Researcher: The target is the SIS domain of a putative glutamine--fructose-6-phosphate aminotransferase [isomerizing] from Saccharomyces cerevisiae.

Target sequence: WLTELRRAKRIIMIASKASFHSCLAARPIFEELMEVPVNVELALDFVDRNCCIFRNDVCIFVSRSGETTDTINALNYCIKKEAVTIGVVNCSGSSISRFTHCGVHTNTGPEKGIATTKSYTSQYIALVMIALWMSEDLVS

Starting nanobody, numbered sequentially along the chain: EVQLVESGGGLVQPGRSLTLSCAASGFTFGILVGGWYRQAPGKQRELVAAIGRRRTLYADSVKGRFTISRDNAKNSIYLQMNSLRPEDTALYYCAAIDGDTFTLYWGQGTQVTVSS

Structure prediction before any mutation:
């Protein structure tokens, strides 16, 4: 999966609600670092359009709970199309974490009680860090 | 227990320098990617700088003034902040992804205040 991630020709970020906005915020940096097209999709719309998925596509699924129904449906669609999948979720053991090829757990920090704003920022930061990690083998 | 502990914040005058440190403990295979971000009063939290194995990324507002670095032997990430300005005043957080679990960890933050 590391080899397939380095070969990505397009990045598709798929999320719902607040997680969609984290993807929009991260898109310009992802484009800059990866130097490939980066699409941000609402999970429900993505499935409804029956979007073409190509062999070198990497699909990134962003969900706080990892149990967002629309995002899981989009994940299942991408898996059927044999795309490489990355999950960005708050906790391990969730559906999205378990069924994606690899992922990052955002772990909303040591004090969870007021973490909603931190969850959004955590997703953005995780996406930027993933982009930096994936891009390092492109420029060597 | 996995932890990120920031240090080095404080009150400084404009034009001065400050070095922030972030020590990672409990990371099994070290830091995969690390970064610093900040939140000023009334503002959204923003990325300041990030570092992978060799590549670095900086926010436009800090390019040429701030330098991120890492010391893998100490599992630590540093932010050298030069030519500090009042608009750099913020709570600075360290974040890092552990290379074994692929989990993002957060520090508690260290305050940097730049005022005359």
């Amino acid at each position: 999966w590391l080899t397939e991630l380095r070969r990505a020709k397009r990045i598709i970020m798929i999320a719902s609600k607040a997680s969609f906005h984290s993807c929009l915020a991260a898109r310009p940096i992802f484009e800059e670092l990866m130097e490939v097209p980066v699409n941000v999709e609402l999970a429900l719309d993505f499935v409804d359009r029956n979007c073409c998925i190509f062999r070198n596509d990497v699909c990134i699924f962003v969900s706080r709970s990892g149990e967002t129904t629309d995002t899981i449906n989009a994940l299942n669609y991408c898996i059927k199309k044999e795309a490489v999948t990355i999950g960005v979720v708050n906790c391990s053991g969730s559906s999205i974490s378990r069924f994606t090829h690899c992922g990052v757990h955002t772990n909303t920090g040591p004090e969870k009680g007021i973490a909603t704003t931190k969850s959004y920022t955590s997703q953005y930061i995780a996406l930027v860090m993933i982009a930096l990690w994936m891009s390092e083998d492109l420029v060597s | 227990e996995v932890q990120l502990v920031e240090s080095g914040g404080g009150l400084v005058q404009p034009g001065r320098s400050l070095t922030l440190s972030c020590a990672a403990s409990g990371f099994t295979f070290g830091i995969l990617v690390g970064g610093w971000y900040r939140q000023a009063p009334g503002k959204q939290r923003e990325l300041v700088a990030a570092i992978g194995r060799r590549r670095t990324l900086y926010a436009d507002s800090v390019k040429g003034r701030f330098t991120i670095s890492r010391d893998n032997a100490k599992n630590s990430i540093y932010l050298q902040m030069n030519s500090l300005r009042p608009e750099d005043t913020a709570l600075y957080y360290c974040a890092a992804i552990d290379g074994d679990t692929f989990t993002l960890y957060w520090g508690q933050g260290t305050q940097v205040t730049v005022s005359s």

Modeller: All structures and effects on binding here are computational predictions rather than measurements.

Researcher: Is the nanobody's F29S variant a stronger binder?

Modeller: Yes, slightly stronger in the prediction, so it becomes the parent sequence, the design that mutations are added to and compared with. Neither phenylalanine nor serine at this CDR1 position keeps contact with the target, so the contacts don't explain the gain.

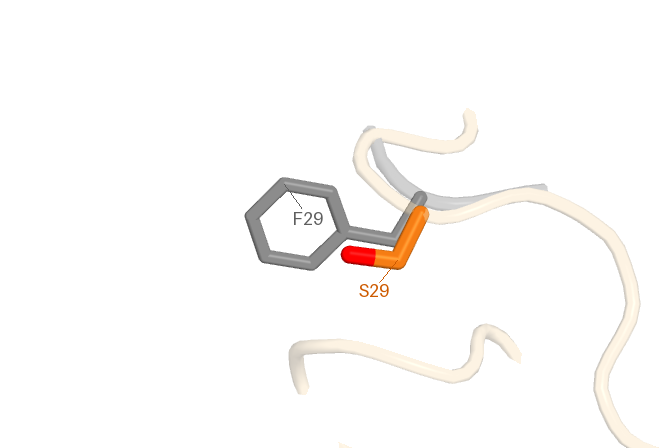
F29S, with the old side chain gray and the new one orange; target residues, blue in close-ups, are too distant to appear. Here and below, any dashes link polar atoms that lie close in one sampled model; the text follows the consensus of the predictions, so the two can differ.

Researcher: Does F102G compromise binding relative to the parent sequence?

Modeller: Yes, predicted binding slips slightly. Glycine keeps this CDR3 position's backbone hydrogen bond to target H105, but has no side chain to replace the ring resting against target W133. That lost packing may be the cost.

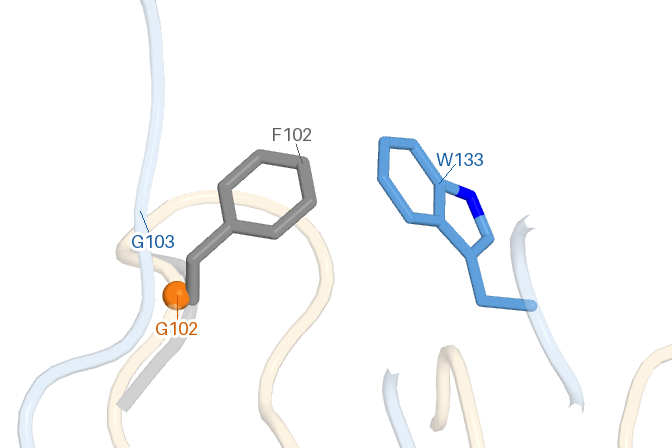
F102G beside target G103 and W133.

Researcher: Give me a call on F102M: keep, cut, or indifferent?

Modeller: Keep; predicted binding improves, and the mutation joins the parent sequence. Methionine preserves the backbone bond to target H105 and lies against target V104 instead of W133. A flexible hydrophobic chain may fit this surface better than a rigid ring.

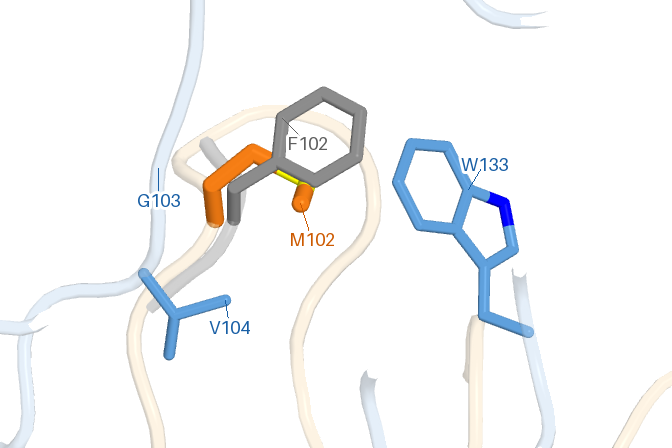
F102M with target G103, V104 and W133.

Researcher: Is L57I a stronger or weaker binder than the parent sequence?

Modeller: Slightly weaker, as modelled. This CDR2 leucine only grazes target I29, L33 and V128, while isoleucine settles against L33. That closer contact doesn't account for the decline.

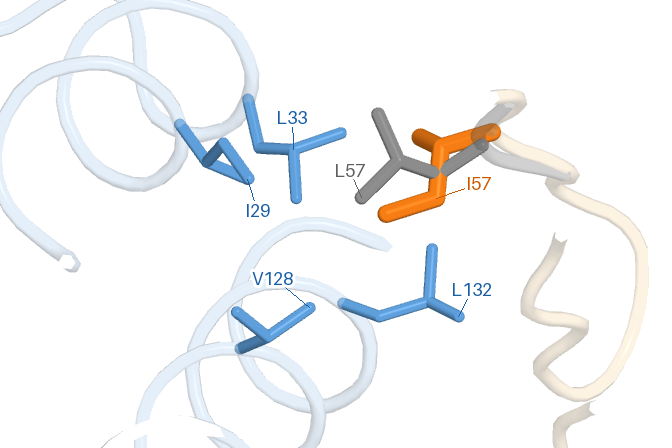
L57I near target I29, L33, V128 and L132.

Researcher: Does R55H make a stronger binder?

Modeller: No, it's predicted to be weaker. The CDR2 arginine hydrogen-bonds to the target's L33 backbone, S135 and E136, and packs against L33, L132 and E136. Histidine merely brushes target L132, S135 and E136, probably because it is too short to sustain that network.

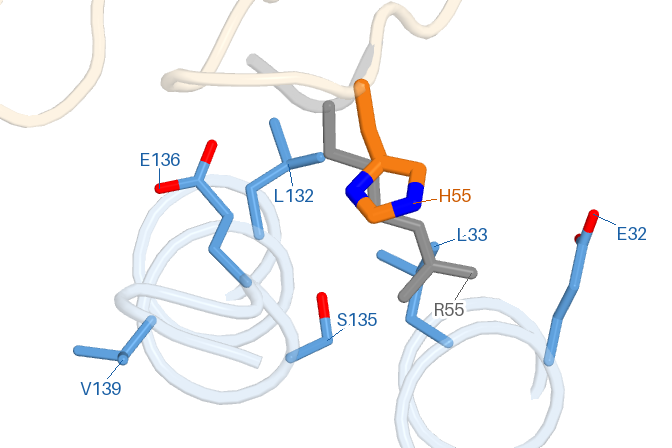
R55H among target L33, L132, S135 and E136.

Researcher: Does G52M hurt binding?

Modeller: Yes, computed binding worsens. Glycine in CDR2 lightly touches target L132 and E136. Methionine presses against target W133 and E136, but binder V33 loses its W133 contact and binder R53 its backbone hydrogen bond to E136. The added bulk may displace its neighbours.

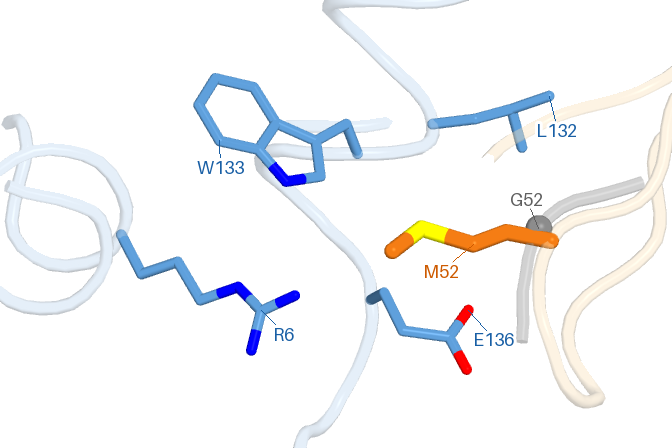
G52M with target L132, W133 and E136.

Researcher: What's the call on T103H?

Modeller: Cut; binding is expected to worsen. The CDR3 threonine rests against target N107, whereas histidine packs against and hydrogen-bonds to both H105 and N107 of the target. These contacts leave the loss unexplained, a reminder that extra hydrogen bonds need not improve a design.

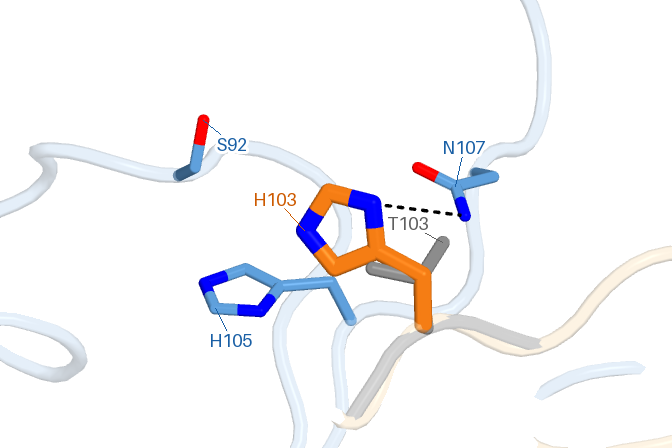
T103H beside target S92, H105 and N107.

Researcher: Is L104S stronger or weaker than the parent sequence?

Modeller: Weaker, by prediction. The CDR3 leucine packs against target T106 and M129. Serine retains the backbone bond to target H105 but trades that packing for a hydrogen bond to the T106 backbone, apparently a poor return for the nonpolar surface lost.

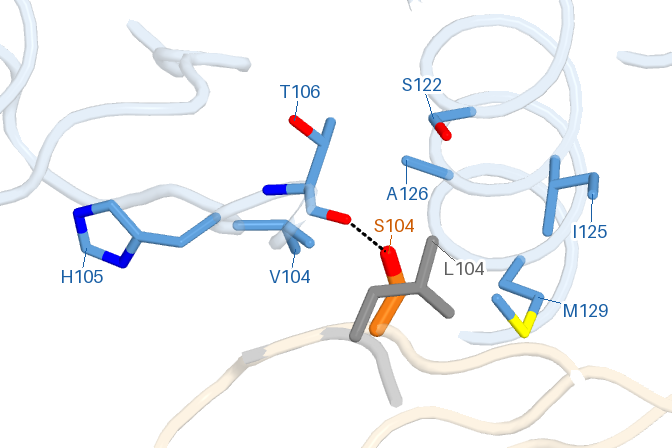
L104S with target H105, T106 and M129.

Researcher: Is L104T a stronger binder?

Modeller: No, it's predicted to bind about as well, so leucine stays. Threonine loses target M129 but keeps the T106 packing and H105 backbone pairing, and adds hydrogen bonds to target H105 and N107. Its methyl group may preserve packing that serine cannot.

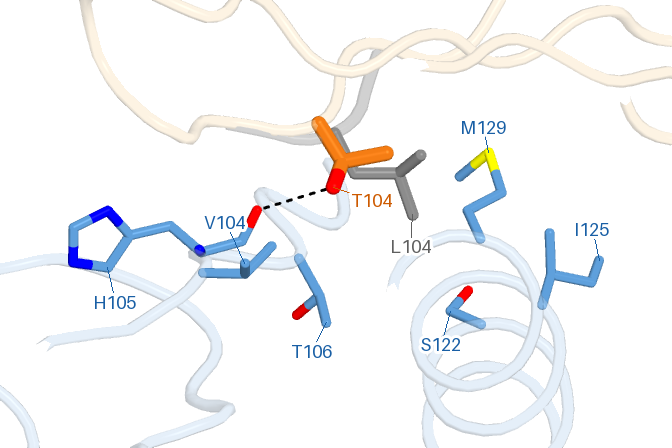
L104T with target H105, T106 and M129.

Researcher: Does M102T compromise binding?

Modeller: No, it roughly matches the parent sequence in the prediction, and methionine remains. The backbone bond to target H105 persists, while a hydrogen bond to the target's G103 backbone replaces packing against V104, perhaps an even exchange.

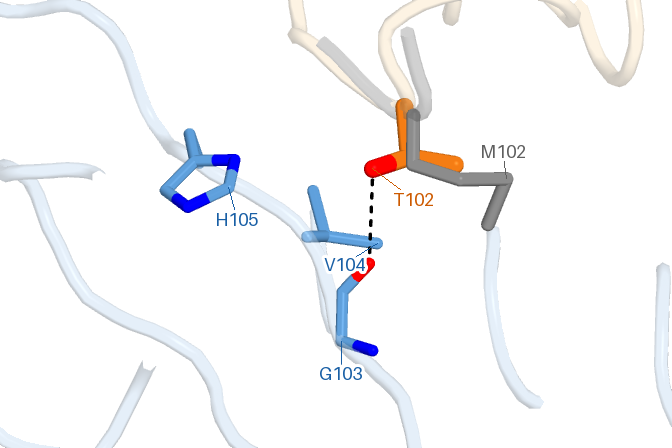
M102T alongside target G103, V104 and H105.

Researcher: Keep, cut, or indifferent on R53K?

Modeller: Indifferent; predicted binding is flat, so arginine stays. Both CDR2 residues hydrogen-bond through their backbone to target E136. Lysine adds packing there and avoids arginine's close approach to the positively charged target R6, without evident benefit.

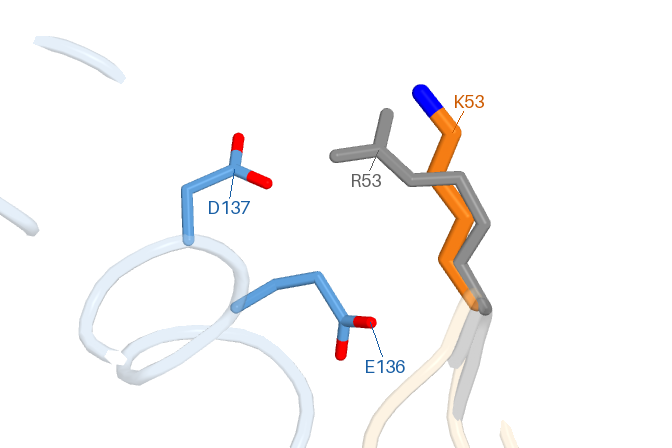
R53K near target E136 and D137.

Researcher: Does Y105S bind more strongly or more weakly?

Modeller: More weakly, as computed. This CDR3 tyrosine only skims target N107, and serine makes no lasting contact. Elsewhere, binder V33 loses target L132 and binder R45 loses target T121 as other framework contacts form, so the effect may be indirect.

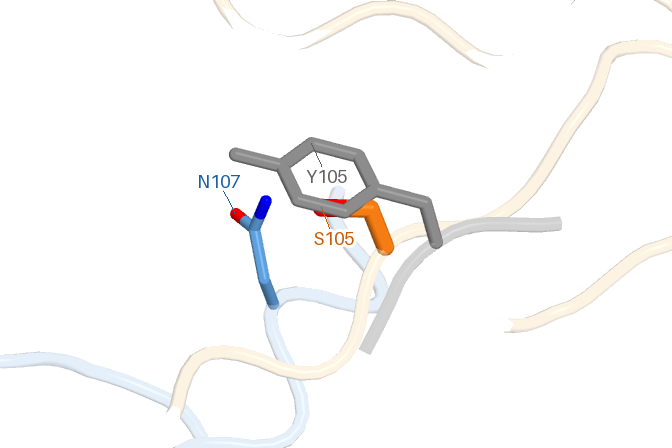
Y105S beside target N107.

Researcher: Is the R53N variant stronger?

Modeller: No, its modelled binding is about the same, and it isn't adopted. Asparagine removes the like-charge pairing with target R6 and keeps the backbone bond to target E136. As with lysine, this suggests the backbone matters more here than the side chain.

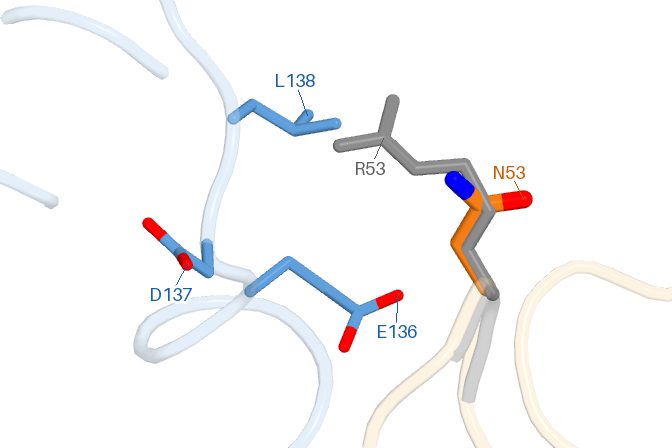
R53N with target E136, D137 and L138.

Researcher: Does T103V weaken binding?

Modeller: No, it's predicted to match the parent sequence, which keeps threonine. Valine has a similar shape and sits against target N107 just as threonine does, so the hydroxyl appears dispensable.

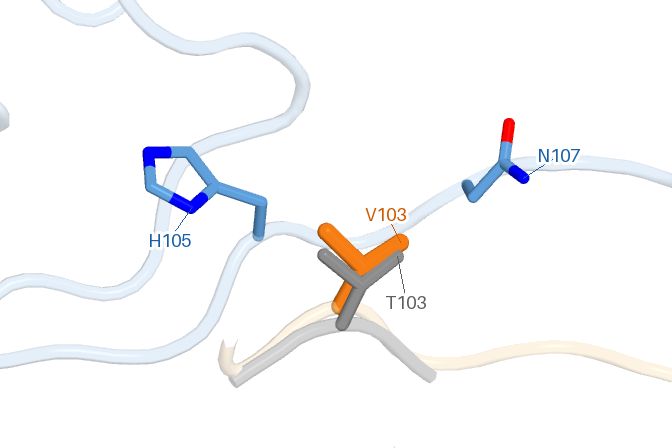
T103V next to target H105 and N107.

Researcher: Give me a call on M102Y.

Modeller: Cut; predicted binding worsens. Tyrosine holds the backbone bond to target H105 but leans on W133 instead of V104, while binder R55 loses packing against target L33 and L132. Phenylalanine also trails methionine, so a bulky ring may be awkward here.

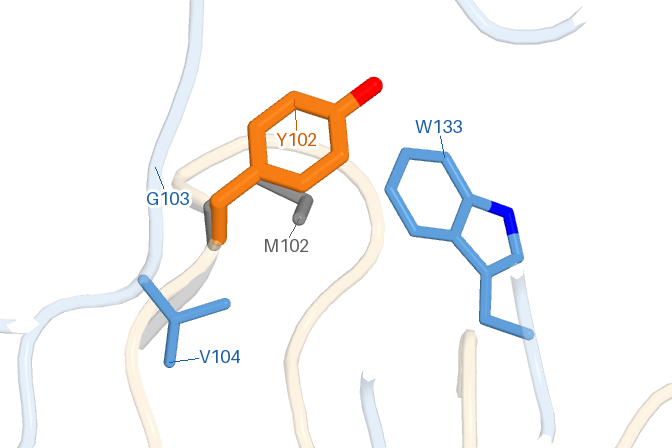
M102Y with target G103, V104 and W133.

Researcher: Is Y105N stronger or weaker?

Modeller: Slightly weaker in the prediction. Asparagine grazes target N107 much as tyrosine does, but binder V33 loses target L132 and W133, and binder Y37 loses target M129. Together with the serine step, this suggests the ring helps position the binder.

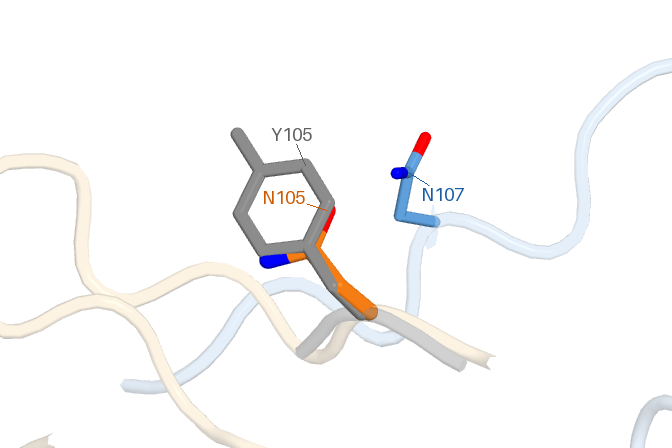
Y105N beside target N107.

Researcher: Is I97F a stronger binder?

Modeller: Yes, it's predicted to be stronger and becomes the parent sequence. The CDR3 isoleucine touches target V104 and M129; phenylalanine spans V104 and W133. The larger ring may fill this hydrophobic patch better. The binder's framework also gains contacts, with L47 meeting target I125 and V128, and R45 hydrogen-bonding to target S122.

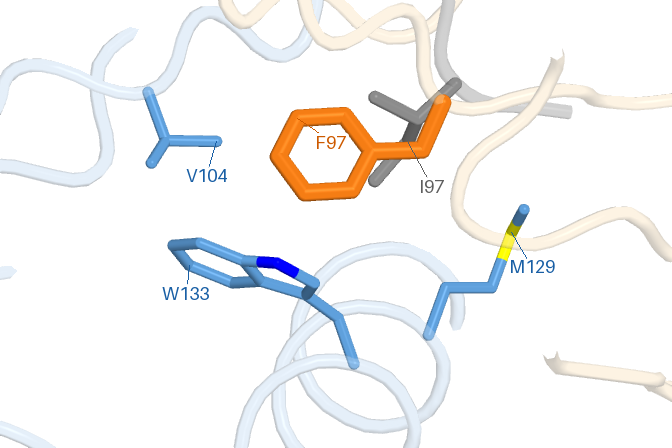
I97F among target V104, M129 and W133.

Researcher: Does L57V compromise binding relative to that parent sequence?

Modeller: No, computed binding is about level, and leucine is retained. In this parent sequence, leucine rests against target L33. Valine touches both L33 and L132 of the target, but binder W106 loses contacts with target N107 and T108, possibly offsetting the gain.

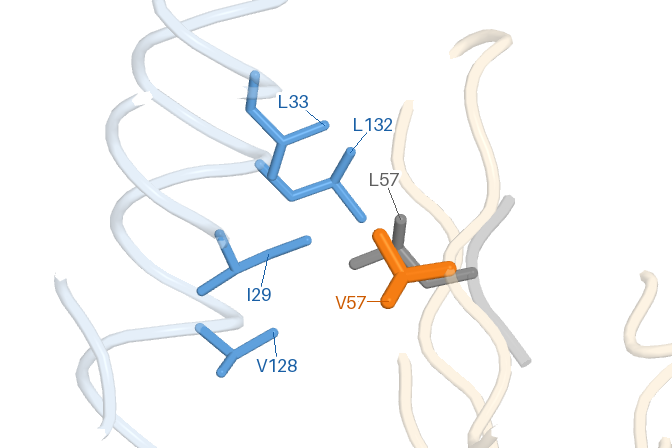
L57V near target I29, L33, V128 and L132.

Researcher: Keep, cut, or indifferent on V33A?

Modeller: Keep; predicted binding improves slightly. Alanine in CDR1 retains valine's contacts with target M129 and L132 but gives up W133. Binder F97 now reaches target M129 and binder L104 reaches target I125, so the smaller side chain may let CDR3 settle in.

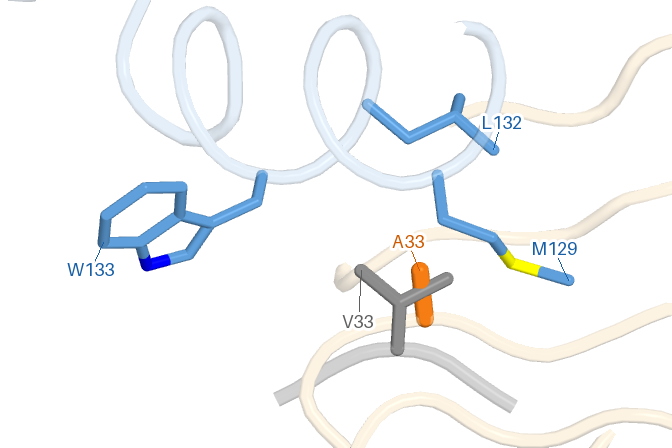
V33A with target M129, L132 and W133.

Researcher: Which design is best overall?

Modeller: F29S/V33A/I97F/F102M, which is predicted to bind far better than the start and has a confidently modelled interface.

Its sequence is: EVQLVESGGGLVQPGRSLTLSCAASGFTSGILAGGWYRQAPGKQRELVAAIGRRRTLYADSVKGRFTISRDNAKNSIYLQMNSLRPEDTALYYCAAFDGDTMTLYWGQGTQVTVSS

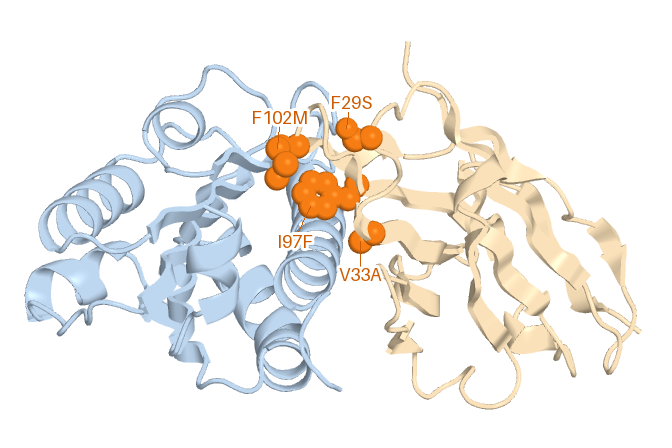
The final complex, with the target pale blue, the binder pale orange and the F29S/V33A/I97F/F102M side chains as orange spheres.

Researcher: What does this target want from a binder?

Modeller: The predictions favor a CDR3 that pairs its backbone with target H105 through binder positions 102 and 104, while hydrophobic side chains cover target V104, M129 and W133. On the binder, that means phenylalanine at 97 with a small alanine at 33, methionine or threonine at 102, leucine or threonine at 104, and a compact threonine or valine at 103.

In CDR2, they favor glycine at 52, arginine's long reach at 55, and leucine or valine at 57 against target L33, while 53 tolerates lysine or asparagine. The binder's framework residues Y37, R45, L47 and W106 cover the target helix from T121 to V128, though no step tests them.

The binder changes they disfavor are an aromatic ring or glycine at 102, histidine at 55 or 103, methionine at 52, serine at 104 and, mildly, isoleucine at 57. They also argue against replacing binder Y105 with a small polar residue, however little it touches the target.